Student: A histidine in one of the target's loops lies against the first helix of a 90-residue minibinder. The target is a beta-lactamase-inhibitor-like PepSY-like domain-containing protein from Chitinophaga.

Target sequence: MKTLFLSAAALFMVVMTSEANSFDKVVSNLSKTQFSQDFSHVQHAVWSHPGNFDEVIFQRQGHTMTAYYDAGSELVGTTSSKKFTDLPLKAQSKIRKEYQDYNVVSVIRYDDNENNGTDMQLFGVTADAPDSYFVELSKGAKKEVLQVSDEGNVSFFQALK

Starting binder: SEMVEKLHNELSALQDKQDSLNEQQEEVIAKLQKVLEQQPPDSPEAQKTAAELMKIAAELIETQEKIQETLVELFAELEKERKKLGIQVQ

Tutor: Every structure and binding outcome here comes from prediction, not measurement. Each variant is compared with the parent sequence, the best binder so far.

Student: What does Q64Y/V89L do?

Tutor: Gln64, in the binder's second helix, hydrogen-bonds to the target's Thr17 backbone and touches Ser18. Val89, in the binder's tail, rests against target Phe53 and Asp70. Predicted affinity is essentially unchanged, so neither substitution is kept. Tyr64 touches target Met16 instead, while the longer Leu89 adds Val76 and Met120. Extra packing may offset the lost hydrogen bond.

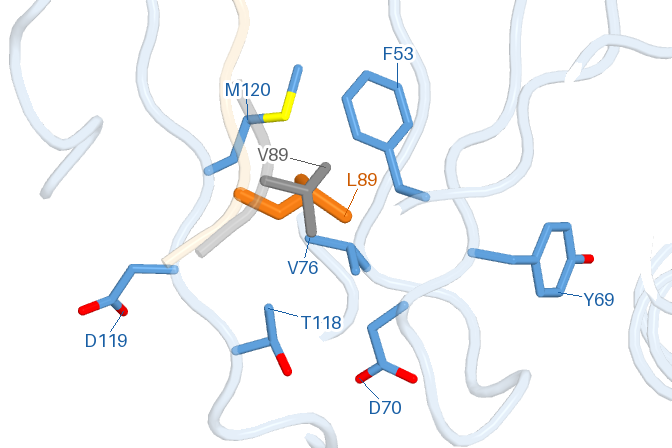
V89L, with the old side chain gray, the new one orange, and target residues including Phe53, Asp70, Val76 and Met120 blue. Throughout, dashed lines are the polar contacts of just the one model drawn; a bond that most other predictions lack is treated as absent in the text.

Student: And R82I/Q90S?

Tutor: Arg82, in the second helix, forms a salt bridge with target Glu55 and leans on Pro50. The terminal Gln90 pairs backbones with target Asp119 and touches Gln121. Computed binding goes down sharply, and the binder cannot be placed reliably. Isoleucine cannot make the salt bridge, a plausible cause, though Q90S may contribute.

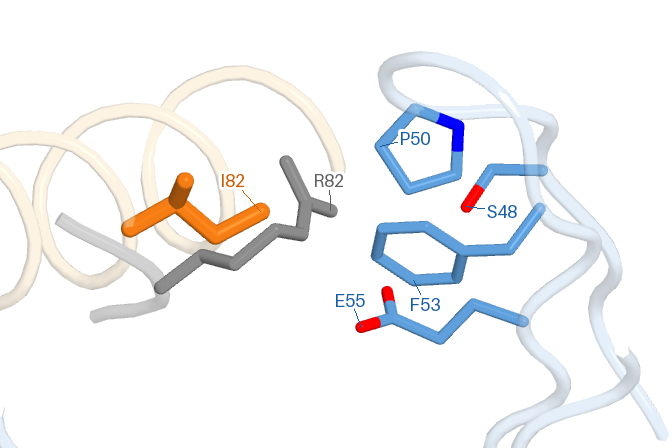
R82I laid onto the parent's pose, near target Pro50 and Glu55.

Student: What about E5D/F75Y?

Tutor: Glu5, in the first helix, touches target Thr64, and Phe75, in the second, contacts target Phe23, Val46 and Ser48. Computed binding holds steady. Tyr75 keeps that packing and hydrogen-bonds to target Asn21 and the Trp47 backbone, while Asp5 only grazes the target. New hydrogen bonds may gain little when they replace bonds to water.

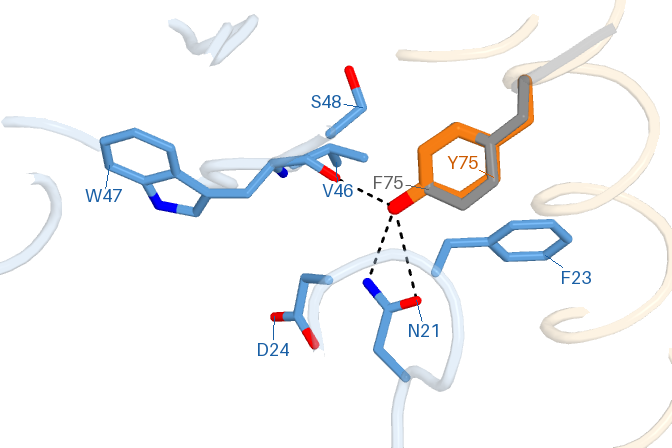
F75Y among target Asn21, Phe23, Val46, Trp47 and Ser48.

Student: How does L71V/F75L compare?

Tutor: Binder Leu71 skims target Phe23 and Val46, one turn from Phe75 on the same patch. Predicted affinity is similar. Val71 stays peripheral and Leu75 still contacts both residues, suggesting that an aromatic ring is dispensable here.

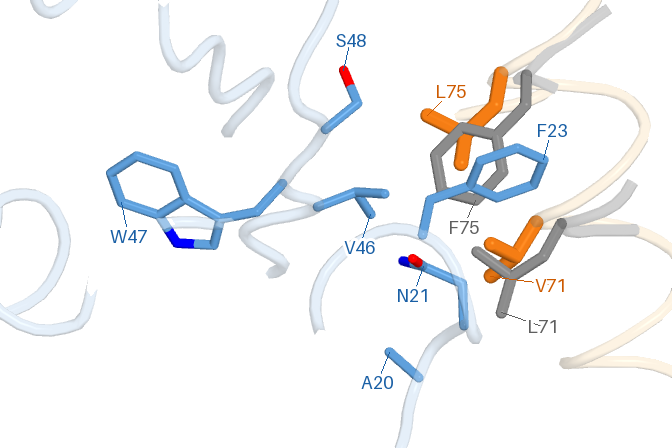
L71V/F75L beside target Asn21, Phe23 and Val46.

Student: What happens with Q18L/I87E?

Tutor: Gln18, in the first helix, only brushes target Ser18, while the tail's Ile87 nestles against target Tyr68, Met120 and Leu122. Predicted affinity is far lower, with no dependable binding arrangement. Putting a charge into that hydrophobic patch is the likelier problem, although the substitutions are not separated.

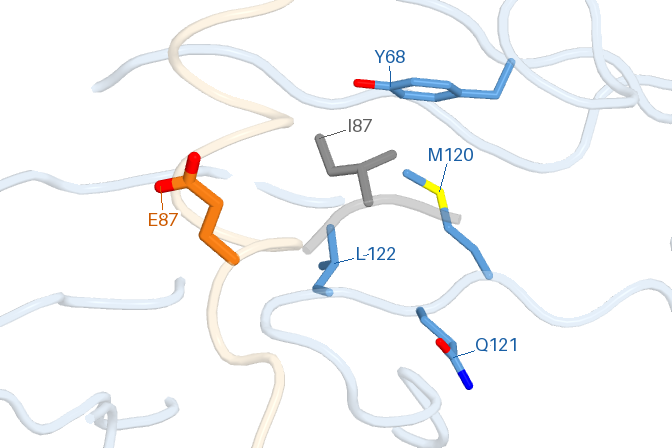
I87E laid onto the parent's pose, with target Tyr68, Met120 and Leu122.

Student: And A51E/Q88M?

Tutor: Ala51, in the second helix, has no lasting target contact, and the tail's Gln88 pairs backbones with target Gln121. Computed binding stays level. Glu51 remains unengaged, while Met88 keeps the backbone hydrogen bond and adds packing against Gln121. That bond probably depends little on the side chain.

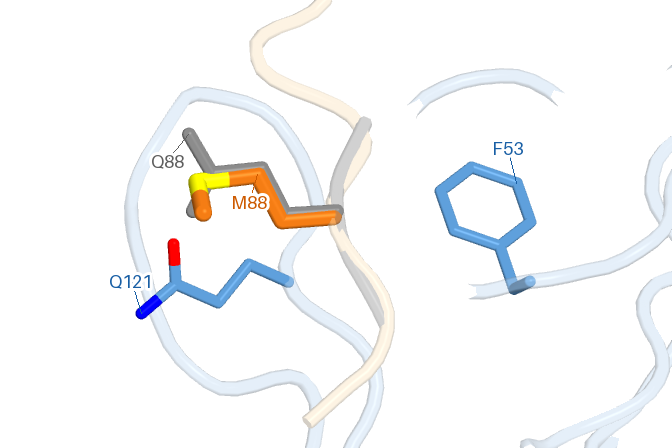
Q88M near target Phe53 and Gln121.

Student: What if the pair is L60I/Q88M?

Tutor: Leu60, in the second helix, lightly touches target Val14, and Gln88 has its backbone bond. Again, predicted affinity hardly moves. Ile60 is just as marginal and Met88 behaves as before, so its added packing seems worth little.

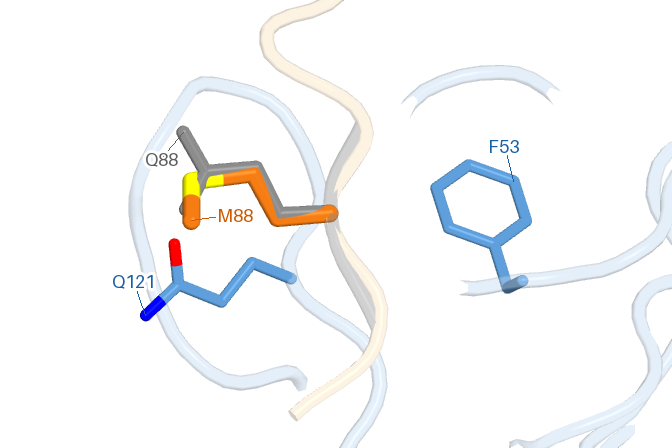
Q88M with target Phe53 and Gln121.

Student: How about R82M/Q90R?

Tutor: These replace the partners of target Glu55 and Asp119. Computed binding goes down steeply, leaving no trustworthy pose. Methionine is long like arginine but uncharged, so both variants at this position fit a need for the salt bridge. Both also change Gln90, however, so the cause remains uncertain.

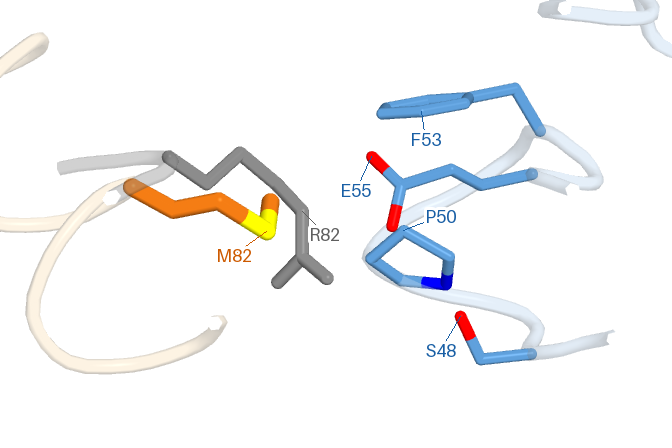
R82M laid onto the parent's pose, beside target Pro50 and Glu55.

Student: What comes of L11Y/Q88E?

Tutor: Leu11, in the first helix, scarcely reaches target Val46, and Gln88 bonds to target Gln121. There is no clear change in predicted affinity. Tyr11 lies against Val46 and His44, the target's loop histidine, and Glu88 keeps the backbone bond. Some tail packing disappears, perhaps cancelling any gain.

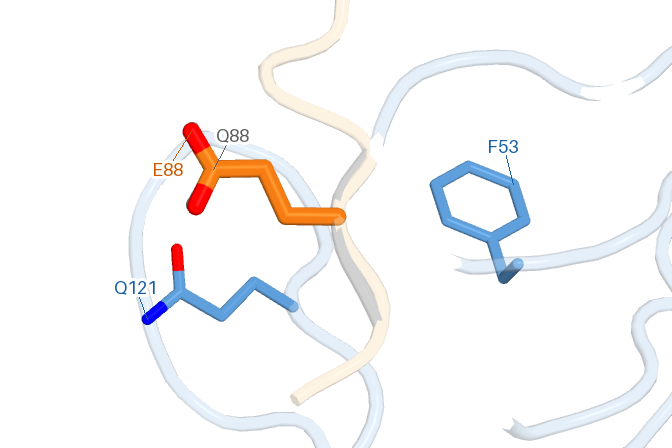
Q88E next to target Phe53 and Gln121.

Student: And L32E/Q64M?

Tutor: Leu32, in the first helix, has no stable target partner, while Gln64 meets target Thr17 and Ser18. Computed binding is about the same. The binder shifts: Glu32 touches target Phe5 and hydrogen-bonds to Ser7, and Met64 meets target Met16 and Glu19. This stretch of the target seems to accept several arrangements.

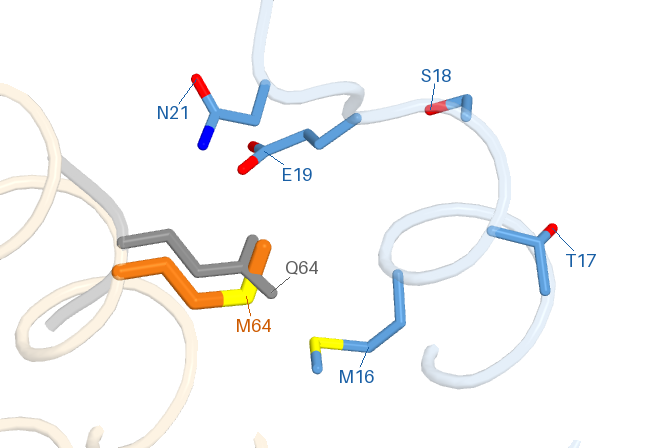
Q64M with target Met16, Thr17, Ser18 and Glu19.

Student: What does L32E/L85H give?

Tutor: Leu32 is unengaged, whereas Leu85, ending the second helix, contacts target Ile108 and Phe123 and bonds to the latter's backbone. Predicted affinity is comparable, so the starting binder remains the parent sequence. His85 preserves those interactions, which may explain the tolerance. Glu32 finds no steady partner this time.

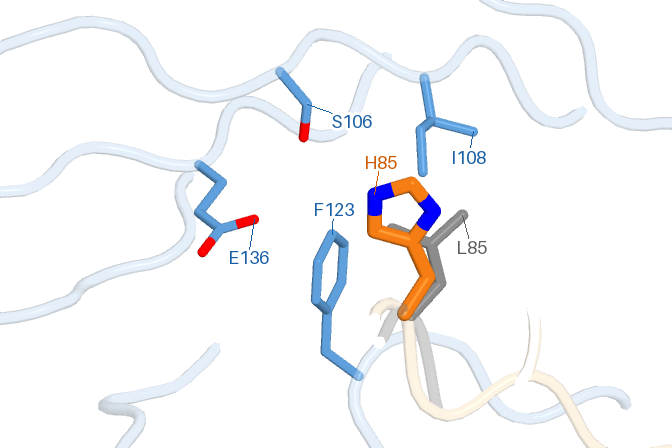
L85H beside target Ile108 and Phe123.

Student: How does F75H/K84R fare?

Tutor: Phe75 sits against target Phe23, Val46 and Ser48, and Lys84, late in the second helix, grazes target Val105, Phe123 and Glu136. Predicted affinity is higher, and this becomes the parent sequence. His75 retains the Phe23 and Ser48 contacts, while Arg84 forms a salt bridge with target Glu136. Arginine's longer reach could explain the gain, but neither substitution is tested alone.

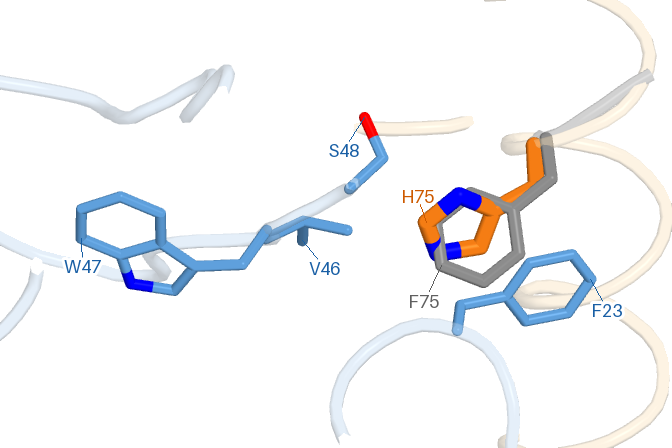
F75H among target Phe23, Val46, Trp47 and Ser48.

Student: What about N22Q/Q88L?

Tutor: Asn22, in the first helix, touches target Thr17, and Gln88 pairs with target Gln121. Computed binding is effectively unchanged. Gln22 adds a hydrogen bond to Thr17, without evident benefit. Leu88 keeps the backbone bond, again suggesting that its side chain matters little.

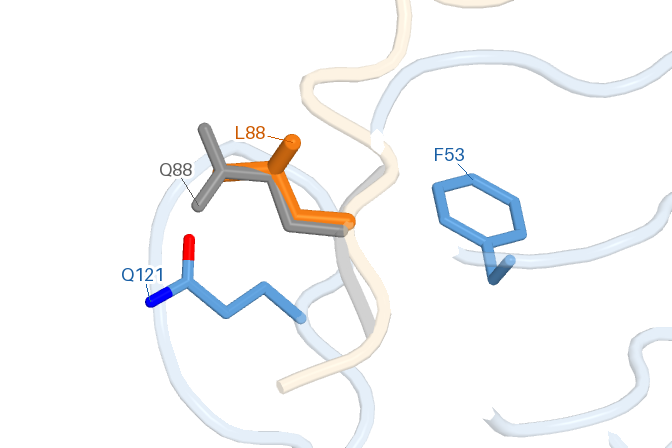
Q88L near target Phe53 and Gln121.

Student: And L11Y/Q15D?

Tutor: Leu11 brushes target Val46, and Gln15, a turn along, hydrogen-bonds to target His44. Computed binding goes up, so both substitutions join the parent sequence. Tyr11 contacts His44 and Val46, while Asp15 keeps the hydrogen bond and also presses against His44. A ring and a carboxylate may suit the histidine together. L11Y gives no gain alongside Q88E in the earlier parent, so the credit cannot be assigned.

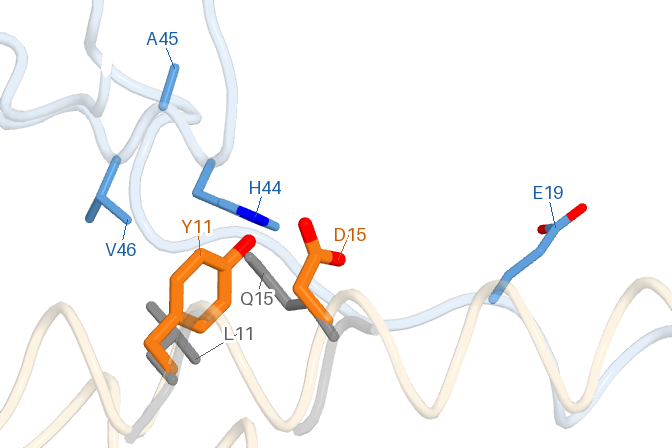
L11Y/Q15D with target His44, Ala45 and Val46.

Student: What is the effect of A50W/G86N?

Tutor: Ala50, in the second helix, has no consistent target contact in this parent, and Gly86, starting the tail, pairs backbones with target Gly124. Predicted affinity stays about where it is. Trp50 finds no partner, while Asn86 keeps the bond and touches target Phe123 and Gly124. Glycine is apparently not required.

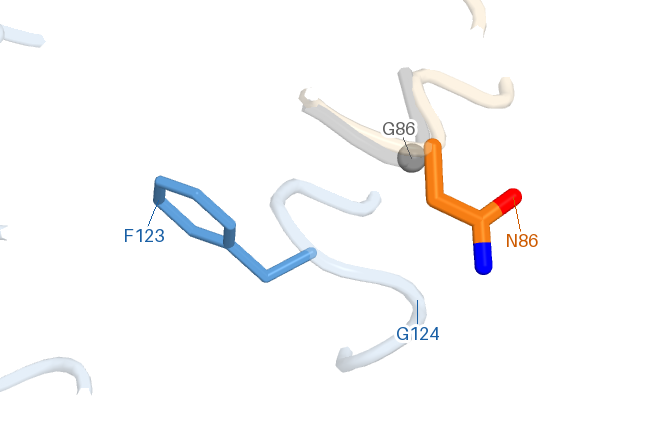
G86N beside target Phe123 and Gly124.

Student: And L85F/V89I?

Tutor: Leu85 contacts target Ile108 and Phe123, and Val89 contacts target Phe53 and Asp70. Predicted affinity is lower, so the parent sequence stands. Phe85 keeps the same partners, while Ile89 trades target Asp70 for Tyr68 and Val76. The contacts do not explain the drop. Since His85 and Leu89 are tolerated in other variants, exact shape may matter.

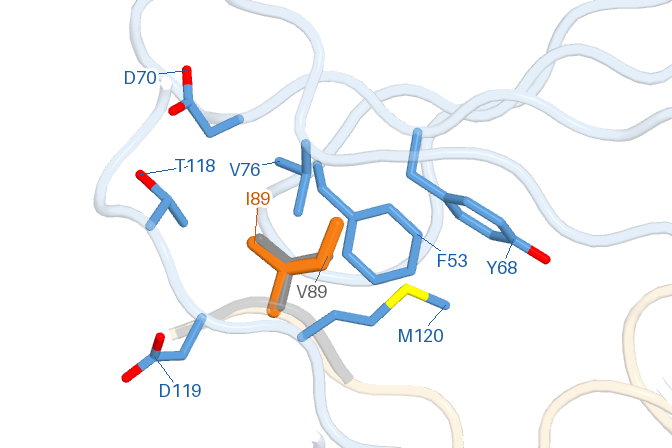
V89I among target Phe53, Tyr68, Asp70 and Val76.

Student: Which design is best overall?

Tutor: The one carrying L11Y/Q15D/F75H/K84R. Its predicted affinity is far higher than the starting binder's, and its interface is modelled with confidence.

Final binder: SEMVEKLHNEYSALDDKQDSLNEQQEEVIAKLQKVLEQQPPDSPEAQKTAAELMKIAAELIETQEKIQETLVELHAELEKERKRLGIQVQ

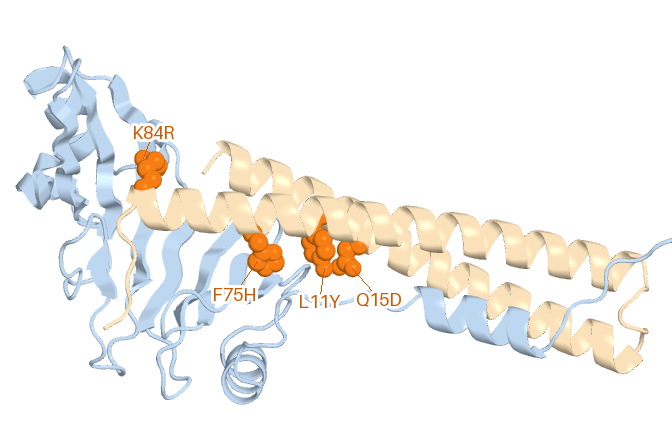
The whole final complex, with the target pale blue, the binder pale orange, and the L11Y/Q15D/F75H/K84R side chains as orange spheres.

Student: So what does this target want from a binder?

Tutor: The predictions favor a first helix that surrounds target His44, with Tyr11 supplying a ring and His8, Asp15 and Asp16 supplying hydrogen bonds. On the second helix, they favor leucines at 71, 74 and 78 against target Phe23, Val46 and Ile57, and arginines at 82 and 84 facing target Glu55 and Glu136. Binder position 75 accepts several side chains, with histidine in the best design.

From position 85 onward, the favored binder pairs its backbone with the target's Asp119 to Gly124 stretch and presents hydrophobic Leu85, Ile87 and Val89. Position 88 is permissive, and changes facing the target's N-terminal region bring little. The combinations to avoid, each known only from paired substitutions, are replacing Arg82 and Gln90, putting a negative charge at 87 alongside Q18L, and enlarging 85 and 89 together.